Designing a minibinder against a bacterial DUF2007 domain-containing protein

How can a small helical protein cover exposed aromatic and aliphatic side chains while also satisfying the acidic groups around them? That is the problem posed by this site on a bacterial DUF2007 domain-containing protein. All structures and effects on binding described here are computed, not measured, and may be mistaken.

Target sequence: MPICPNCKYEYVKGIKKCPDCGAELVDELPPEFILNEADWVVVYTTAFDYEAEMLKGNLESAGISATILSQKDSNFPTPGDLSIIKLLVKKEDAESAVTFLNEFKKSLESENEEDETE

Starting binder: QEEEIMPLRRTIRKIRRILRKLARNGEEDSREYRIYLRLYRLLQRILRRLIRELRRRMRRMRRNQ

Structure prediction before any mutation:
Amino acid sequence: MPICPNCKYEYVKGIKKCPDCGAELVDELPPEFILNEADWVVVYTTAFDYEAEMLKGNLESAGISATILSQKDSNFPTPGDLSIIKLLVKKEDAESAVTFLNEFKKSLESENEEDETE
Amino acid sequence: QEEEIMPLRRTIRKIRRILRKLARNGEEDSREYRIYLRLYRLLQRILRRLIRELRRRMRRMRRNQ
């Protein structure tokens, strides 16, 4: 299970670098050093509030409990990284959530934006 | 914050197209239609809020000049 050694958040399998600080994720940390609850993992990150709320609502419609965590970490300005919003699900739901989110985003991407004739 | 408005409008349009396709196929009673309709309404509320916040910010900036 990938965990950021700096931020101490647990992420879904497949993420190699922390989206917050850029550190390479490690396979293990002792449980007392993990900031998100042991039962919850980050499945998606975004800079946009609407996207986090939309994806949370979509997961909940599929019966997957989800929560949003926004990180307010700017003691100093950081180039290109002002706020990262995390979407978390229970660890047992993580694989299903990632699959569901990927399919949902593919459905949205398949819609043609050029069809605006009315 | 205001940089969210254009991507949000695009997403709403995509969801509206999905809803129209489902309605044409007679699927207005489906679980899929209900999910997208709920998302459509949620995103419209968010968009209205963002537009109101943008207007208030523009008023404050004008006063501070």

The binder's first helix runs from target Phe48 and Tyr50 toward the acidic tail, while its second crosses target Met54, Ser61 and Phe104. Each trial mutates the template, the best binder so far. Mutated positions always belong to the binder, and target residues are marked as such.

1. What does Lys14→Ala do? It is predicted to diminish binding greatly. Lys14, in the first helix, lies against target Leu108 and Glu111, and the mutant cannot be placed reliably. Lysine's long hydrocarbon stem and positive tip probably suit this partly oily, partly acidic spot.

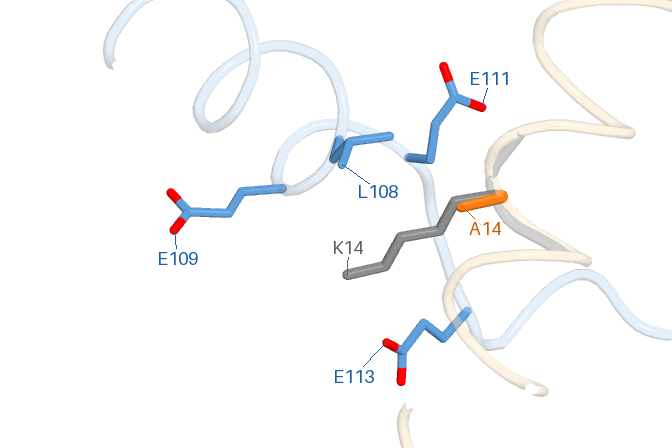
Lys14→Ala overlaid on the template's pose, with the old side chain gray, the new one orange, and target residues, including Leu108 and Glu111, blue. The close-ups each come from a single predicted structure, whose polar contacts are dashed; only those that persist from model to model count as bonds in the text.

2. How does Ile46→Tyr fare? It scores below the template. Ile46, in the second helix, rests on target Tyr50 and Glu53. With tyrosine the binding arrangement becomes uncertain, perhaps because a compact, branched side chain fits better.

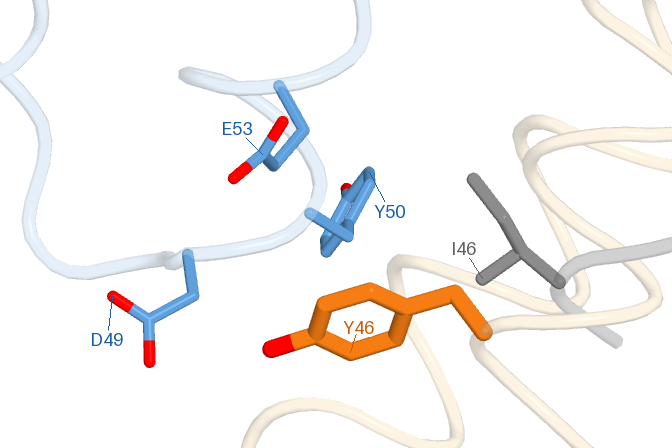
Ile46→Tyr beside target Asp49, Tyr50 and Glu53.

3. What follows from Ile15→Phe with Leu39→Phe? A large predicted loss. Ile15 only grazes target Met54 and Leu108, while Leu39 sits against target Met54, Asn58 and Phe104. No dependable complex emerges; the rings may crowd the interface, though neither is tested alone.

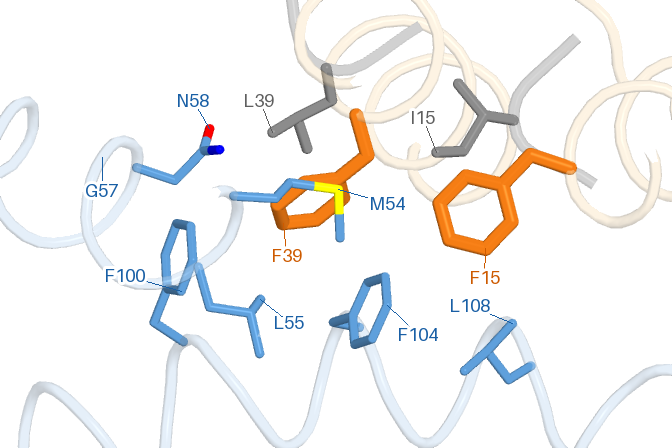
Ile15→Phe and Leu39→Phe among target Met54, Asn58, Phe104 and Leu108.

4. What about Arg17→Ser with Leu39→Thr? The pair is predicted to boost binding and enters the template. Position 17 trades a hydrogen bond to the backbone of target Asn112 for one to target Glu111. Thr39 still touches target Met54 and now hydrogen-bonds to target Asn58. Both small hydroxyl side chains find polar partners, so either could be responsible.

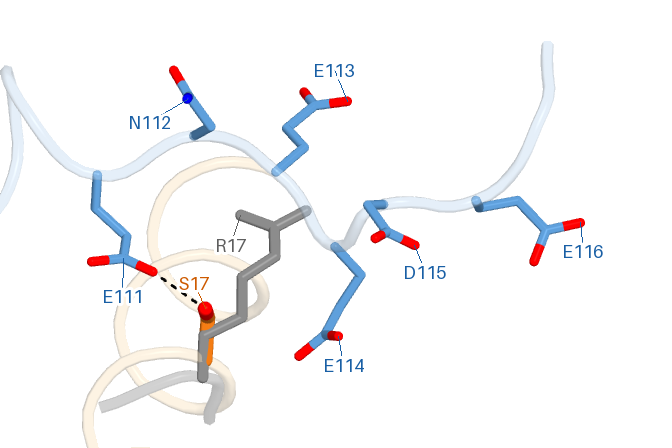
Arg17→Ser near target Glu111, Asn112 and Glu113.

5. How does Leu8→Ala compare? It is computed to be favorable and is carried forward. Alanine keeps the contact with target Tyr50. Binder Glu4 gains packing against target Asp49 and a hydrogen bond to the backbone of target Tyr50, while binder Ile18 reaches target Ser107. The smaller side chain may let the first helix settle closer.

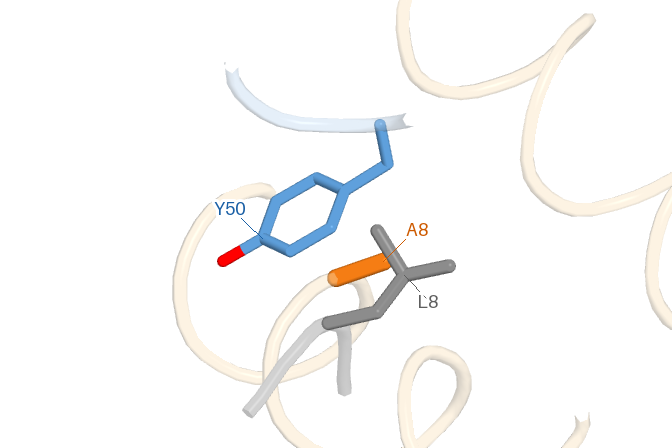
Leu8→Ala beside target Tyr50.

6. What is the effect of Arg31→Asp? The variant is expected to be a weaker binder. Arg31 hydrogen-bonds to the backbone of target Ala62, whereas aspartate finds no lasting partner, plausibly for lack of reach and a donor group. Binder Tyr36 also loses its hydrogen bond to target Ser107.

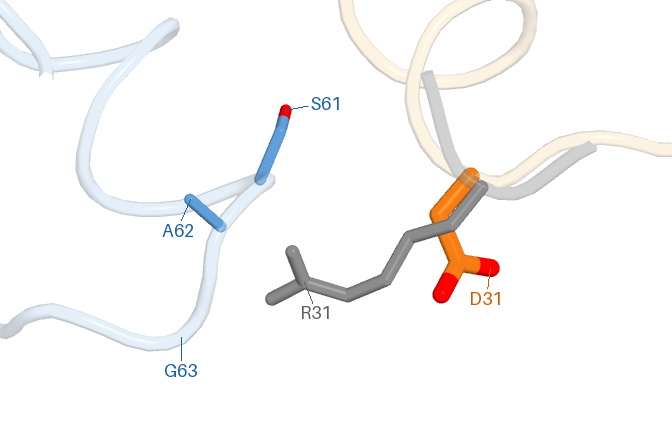
Arg31→Asp near target Ser61, Ala62 and Gly63.

7. How do Ala8→Pro and Leu43→Gln perform? They score far below the template, with no trustworthy placement. Both original residues touch target Tyr50, and Leu43 also meets target Met54. Proline may distort the helix, and glutamine brings a polar amide to a hydrophobic patch.

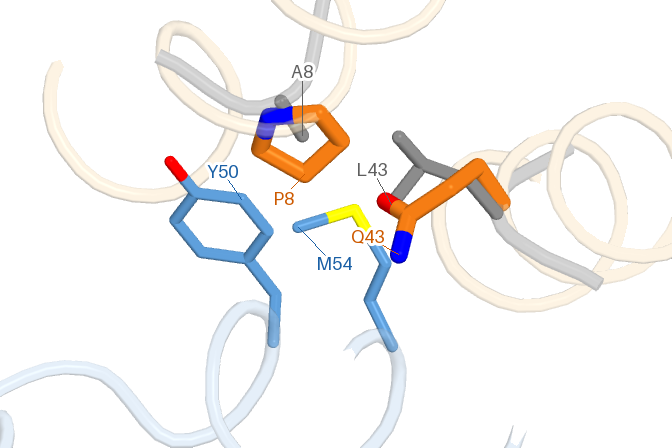
Ala8→Pro and Leu43→Gln overlaid on the template's pose, with target Tyr50 and Met54.

8. What comes of Arg31→Asn with Ile46→His? The combination is computed to be strongly unfavorable, and its position on the target is unresolved. Asparagine may fall short of target Ala62, while histidine may replace isoleucine poorly against target Tyr50 and Glu53.

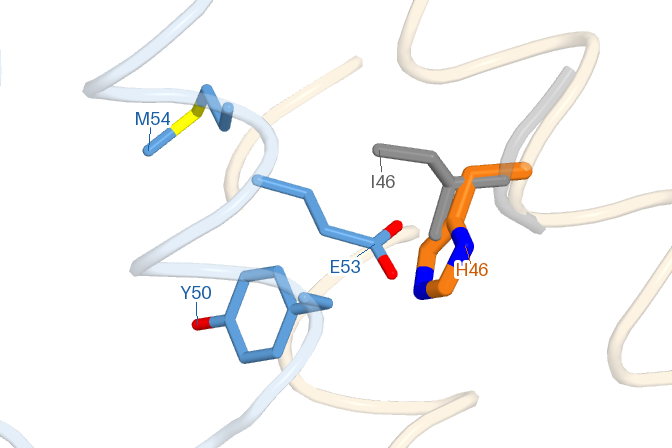
Ile46→His overlaid on the template's pose, with target Tyr50, Glu53 and Met54.

9. What happens with Arg38→Thr? The predicted loss is large. Both side chains merely brush target Ser61, so the local contacts do not explain it. Farther away, binder Arg13 loses its salt bridge to target Glu113, though that need not be the cause.

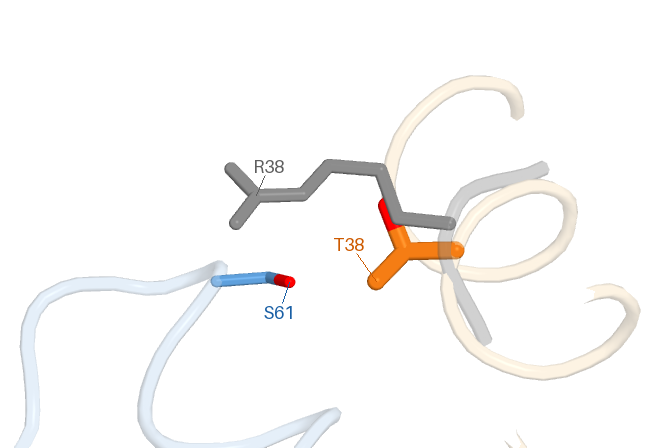
Arg38→Thr beside target Ser61.

10. Where do Ser17→Arg, Glu32→Met and Arg62→Asn lead? Predicted binding is about the same, so the template stays. Arg17 replaces serine's hydrogen bond with salt bridges to target Glu111 and Glu114, Met32 gains contact with target Phe100, and position 62 remains unengaged. Binder Arg13 loses its bridge to target Glu113. New contacts do not guarantee a predicted gain.

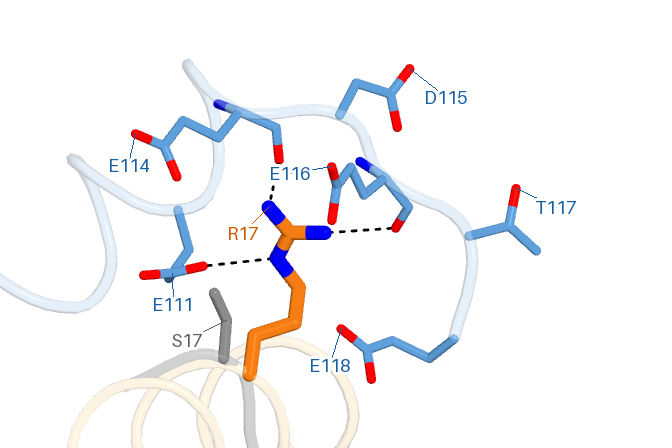
Ser17→Arg near target Glu111, Glu114 and Asp115.

11. What do Ser17→Asn, Leu43→Met and Ile46→Phe do together? They are predicted to diminish binding sharply. The original residues meet target Glu111 at one end of the site and target Tyr50, Glu53 and Met54 at the other. Without a credible model of the new complex, the cause stays open.

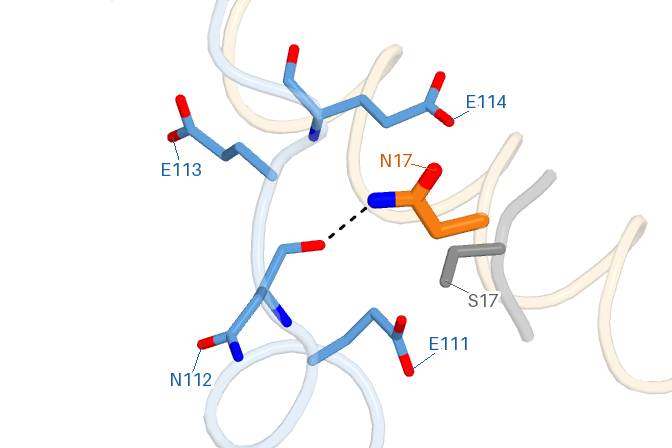
Ser17→Asn near target Glu111, Asn112 and Glu113.

12. How do Pro7→Met, Ser17→Arg and Lys21→Arg fare? The trio scores below the template. Met7 touches target Phe48 as well as Tyr50, and Arg21 preserves the salt bridge to target Glu111. However, position 17 leaves target Glu111 for the backbone of target Asn112, and binder Glu4 loses its packing against target Asp49. These shifts may outweigh the added contact.

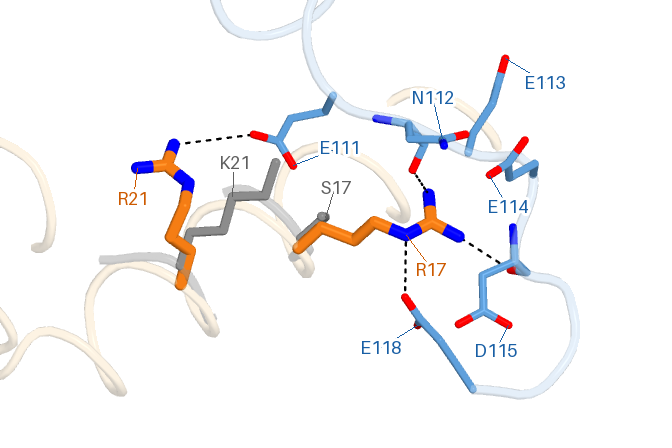
Ser17→Arg and Lys21→Arg near target Glu111 and Asn112.

13. What results from Arg13→Tyr with Ile46→Met? A much weaker binder is expected. Tyr13 gives up the salt bridge to target Glu113 and only skims the tail. Met46 retains isoleucine's partners, but binder Arg49 loses its bridge to target Glu53. New polar contacts from binder Arg10 and Arg38 apparently do not compensate.

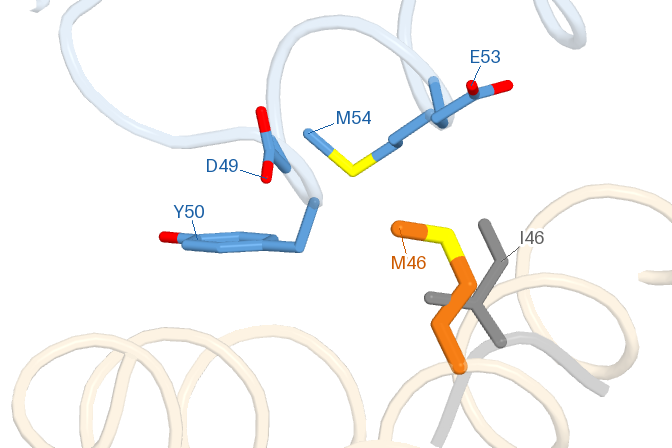
Ile46→Met beside target Tyr50, Glu53 and Met54.

14. What about Ile15→Leu, Lys21→Arg and Arg38→Asp? They bring a predicted gain, and all three mutations join the template. Leu15 packs against target Phe104 and Leu108, which isoleucine hardly reaches. Asp38 turns a glancing contact with target Ser61 into a hydrogen bond, and Arg21 keeps the bridge to target Glu111. Closer fit at 15 or 38 is a plausible cause, but neither is isolated.

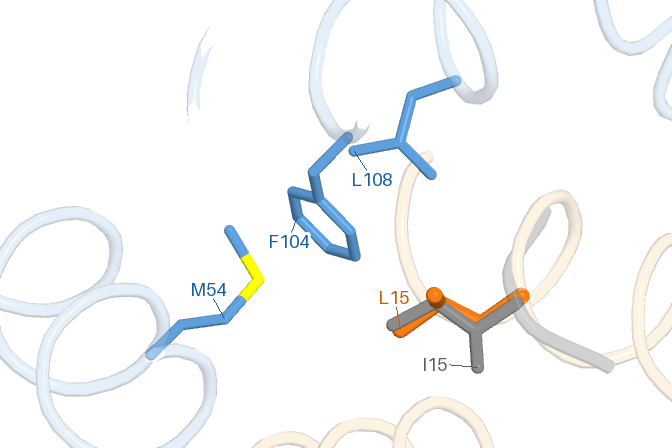
Ile15→Leu among target Met54, Phe104 and Leu108.

15. How does the binder respond to Glu4→Leu and Pro7→Val? It scores far below the template and has no well-defined pose. Glu4 hydrogen-bonds to the backbone of target Asp49 and Tyr50 despite the nearby negative charge, which leucine's side chain cannot do. Replacing Pro7, which rests on target Tyr50, may also matter.

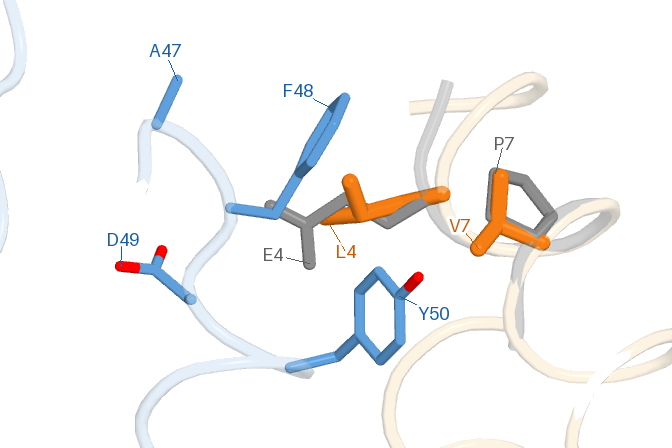
Glu4→Leu and Pro7→Val overlaid on the template's pose, with target Phe48, Asp49 and Tyr50.

16. What is the effect of Lys14→Leu with Leu42→Lys? It is computed to be highly unfavorable, leaving the placement uncertain. Leucine cannot reproduce Lys14's hydrogen bond to the backbone of target Leu108, and Lys42 puts a charge where leucine covers target Gly57. Either could be costly.

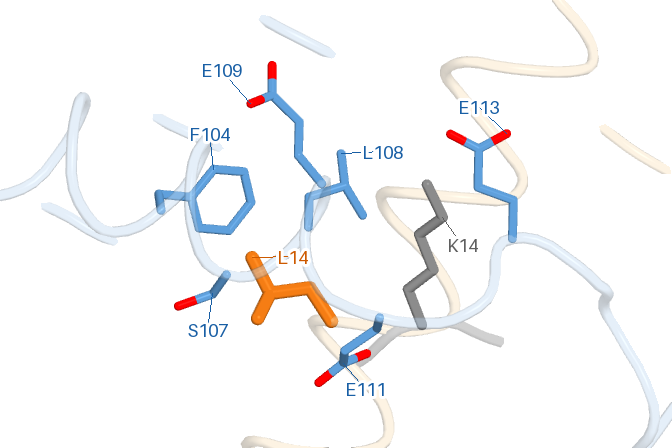
Lys14→Leu near target Leu108, Glu111 and Glu113.

17. How do Arg13→Tyr, Arg21→Asn and Ile35→Tyr compare with the template? They give a large predicted loss and no convincing complex. The arginines that pair with target Glu113 and Glu111 are gone, and tyrosine may be too bulky where Ile35 nestles among target Ser61, Ala62 and Phe100.

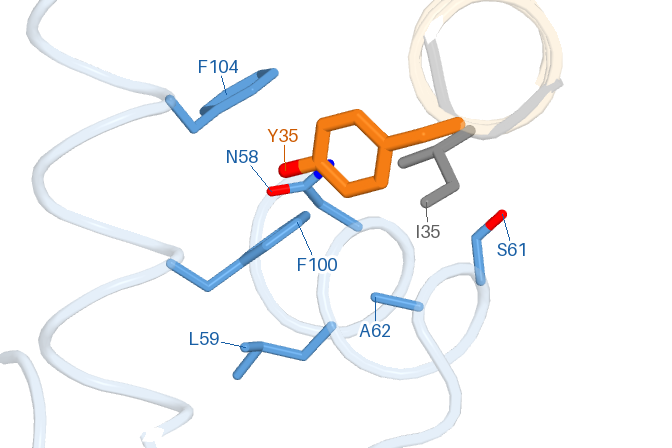
Ile35→Tyr overlaid on the template's pose, with target Ser61, Ala62 and Phe100.

18. What follows from Arg13→Met with Tyr36→Met? The variant scores roughly level with the template and is not adopted. Met13 loses touch with target Glu113, while Met36 stays against target Phe104 without tyrosine's hydrogen bond to target Ser107. Both polar contacts appear dispensable here.

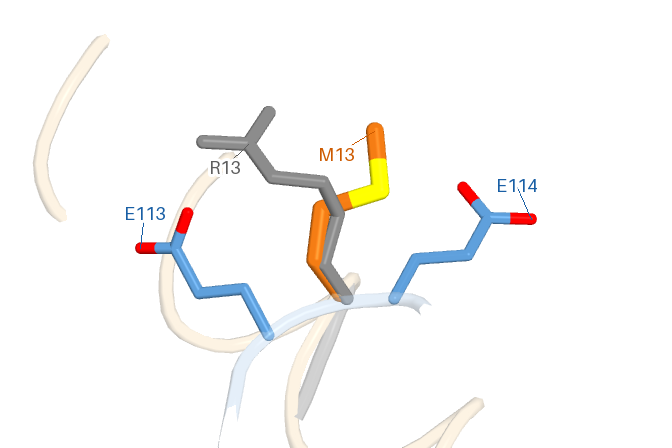
Arg13→Met near target Glu113 and Glu114.

19. What happens with Arg10→Met, Ile18→Pro and Leu43→Phe? The result is expected to be a far weaker binder, and its pose is unreliable. In the template, Arg10 meets target Glu113, Ile18 meets target Ser107 and Glu111, and Leu43 meets target Tyr50 and Met54. Lost charge, a kinked helix or crowding could each contribute.

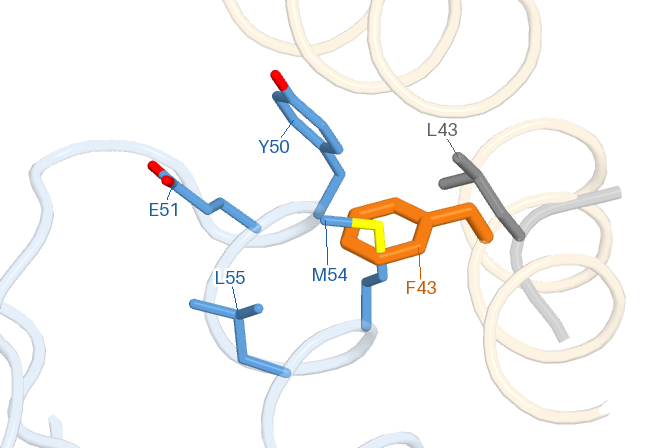
Leu43→Phe overlaid on the template's pose, with target Tyr50 and Met54.

The best design is the template from trial 14, which is predicted to bind far better than the starting binder. It carries Leu8→Ala, Ile15→Leu, Arg17→Ser, Lys21→Arg, Arg38→Asp and Leu39→Thr.

Final binder: QEEEIMPARRTIRKLRSILRRLARNGEEDSREYRIYLDTYRLLQRILRRLIRELRRRMRRMRRNQ

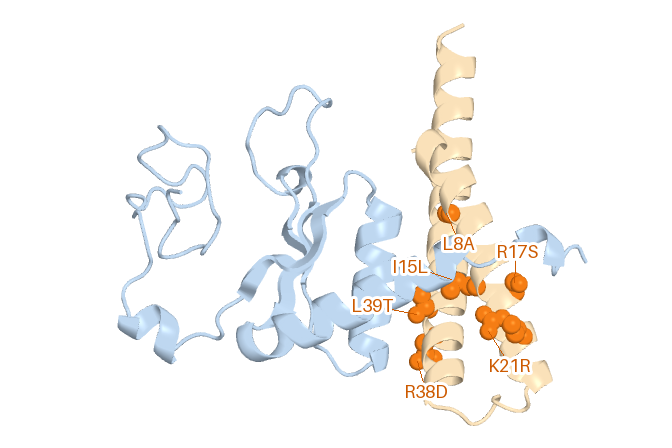
The final complex, with the target pale blue, the binder pale orange and side chains that differ from the start as orange spheres.

Against this target, the predictions favor modestly sized aliphatic side chains over the hydrophobic surface: Ala8, Leu43 and Ile46 around target Tyr50, Leu15 on target Phe104 and Leu108, and Ile35 by target Phe100. They also favor short hydrogen-bonding residues, with Ser17, Asp38 and Thr39 facing target Glu111, Ser61 and Asn58 respectively, although each arrives alongside other mutations.

Long, basic side chains suit the edges in these models. Single mutations support Lys14 and Arg31, which both reach the target's backbone, and position 21 pairs with target Glu111 as either lysine or arginine. Binder Glu4 appears worth keeping for its hydrogen bonds, whereas the salt bridge from binder Arg13 seems optional. The predictions argue against Ala14, Asp31, Thr38 and Tyr46 in the binder. Less certainly, because the evidence comes from combined mutations, they also disfavor new prolines in the first helix and aromatic rings at positions 15, 35, 39 and 43.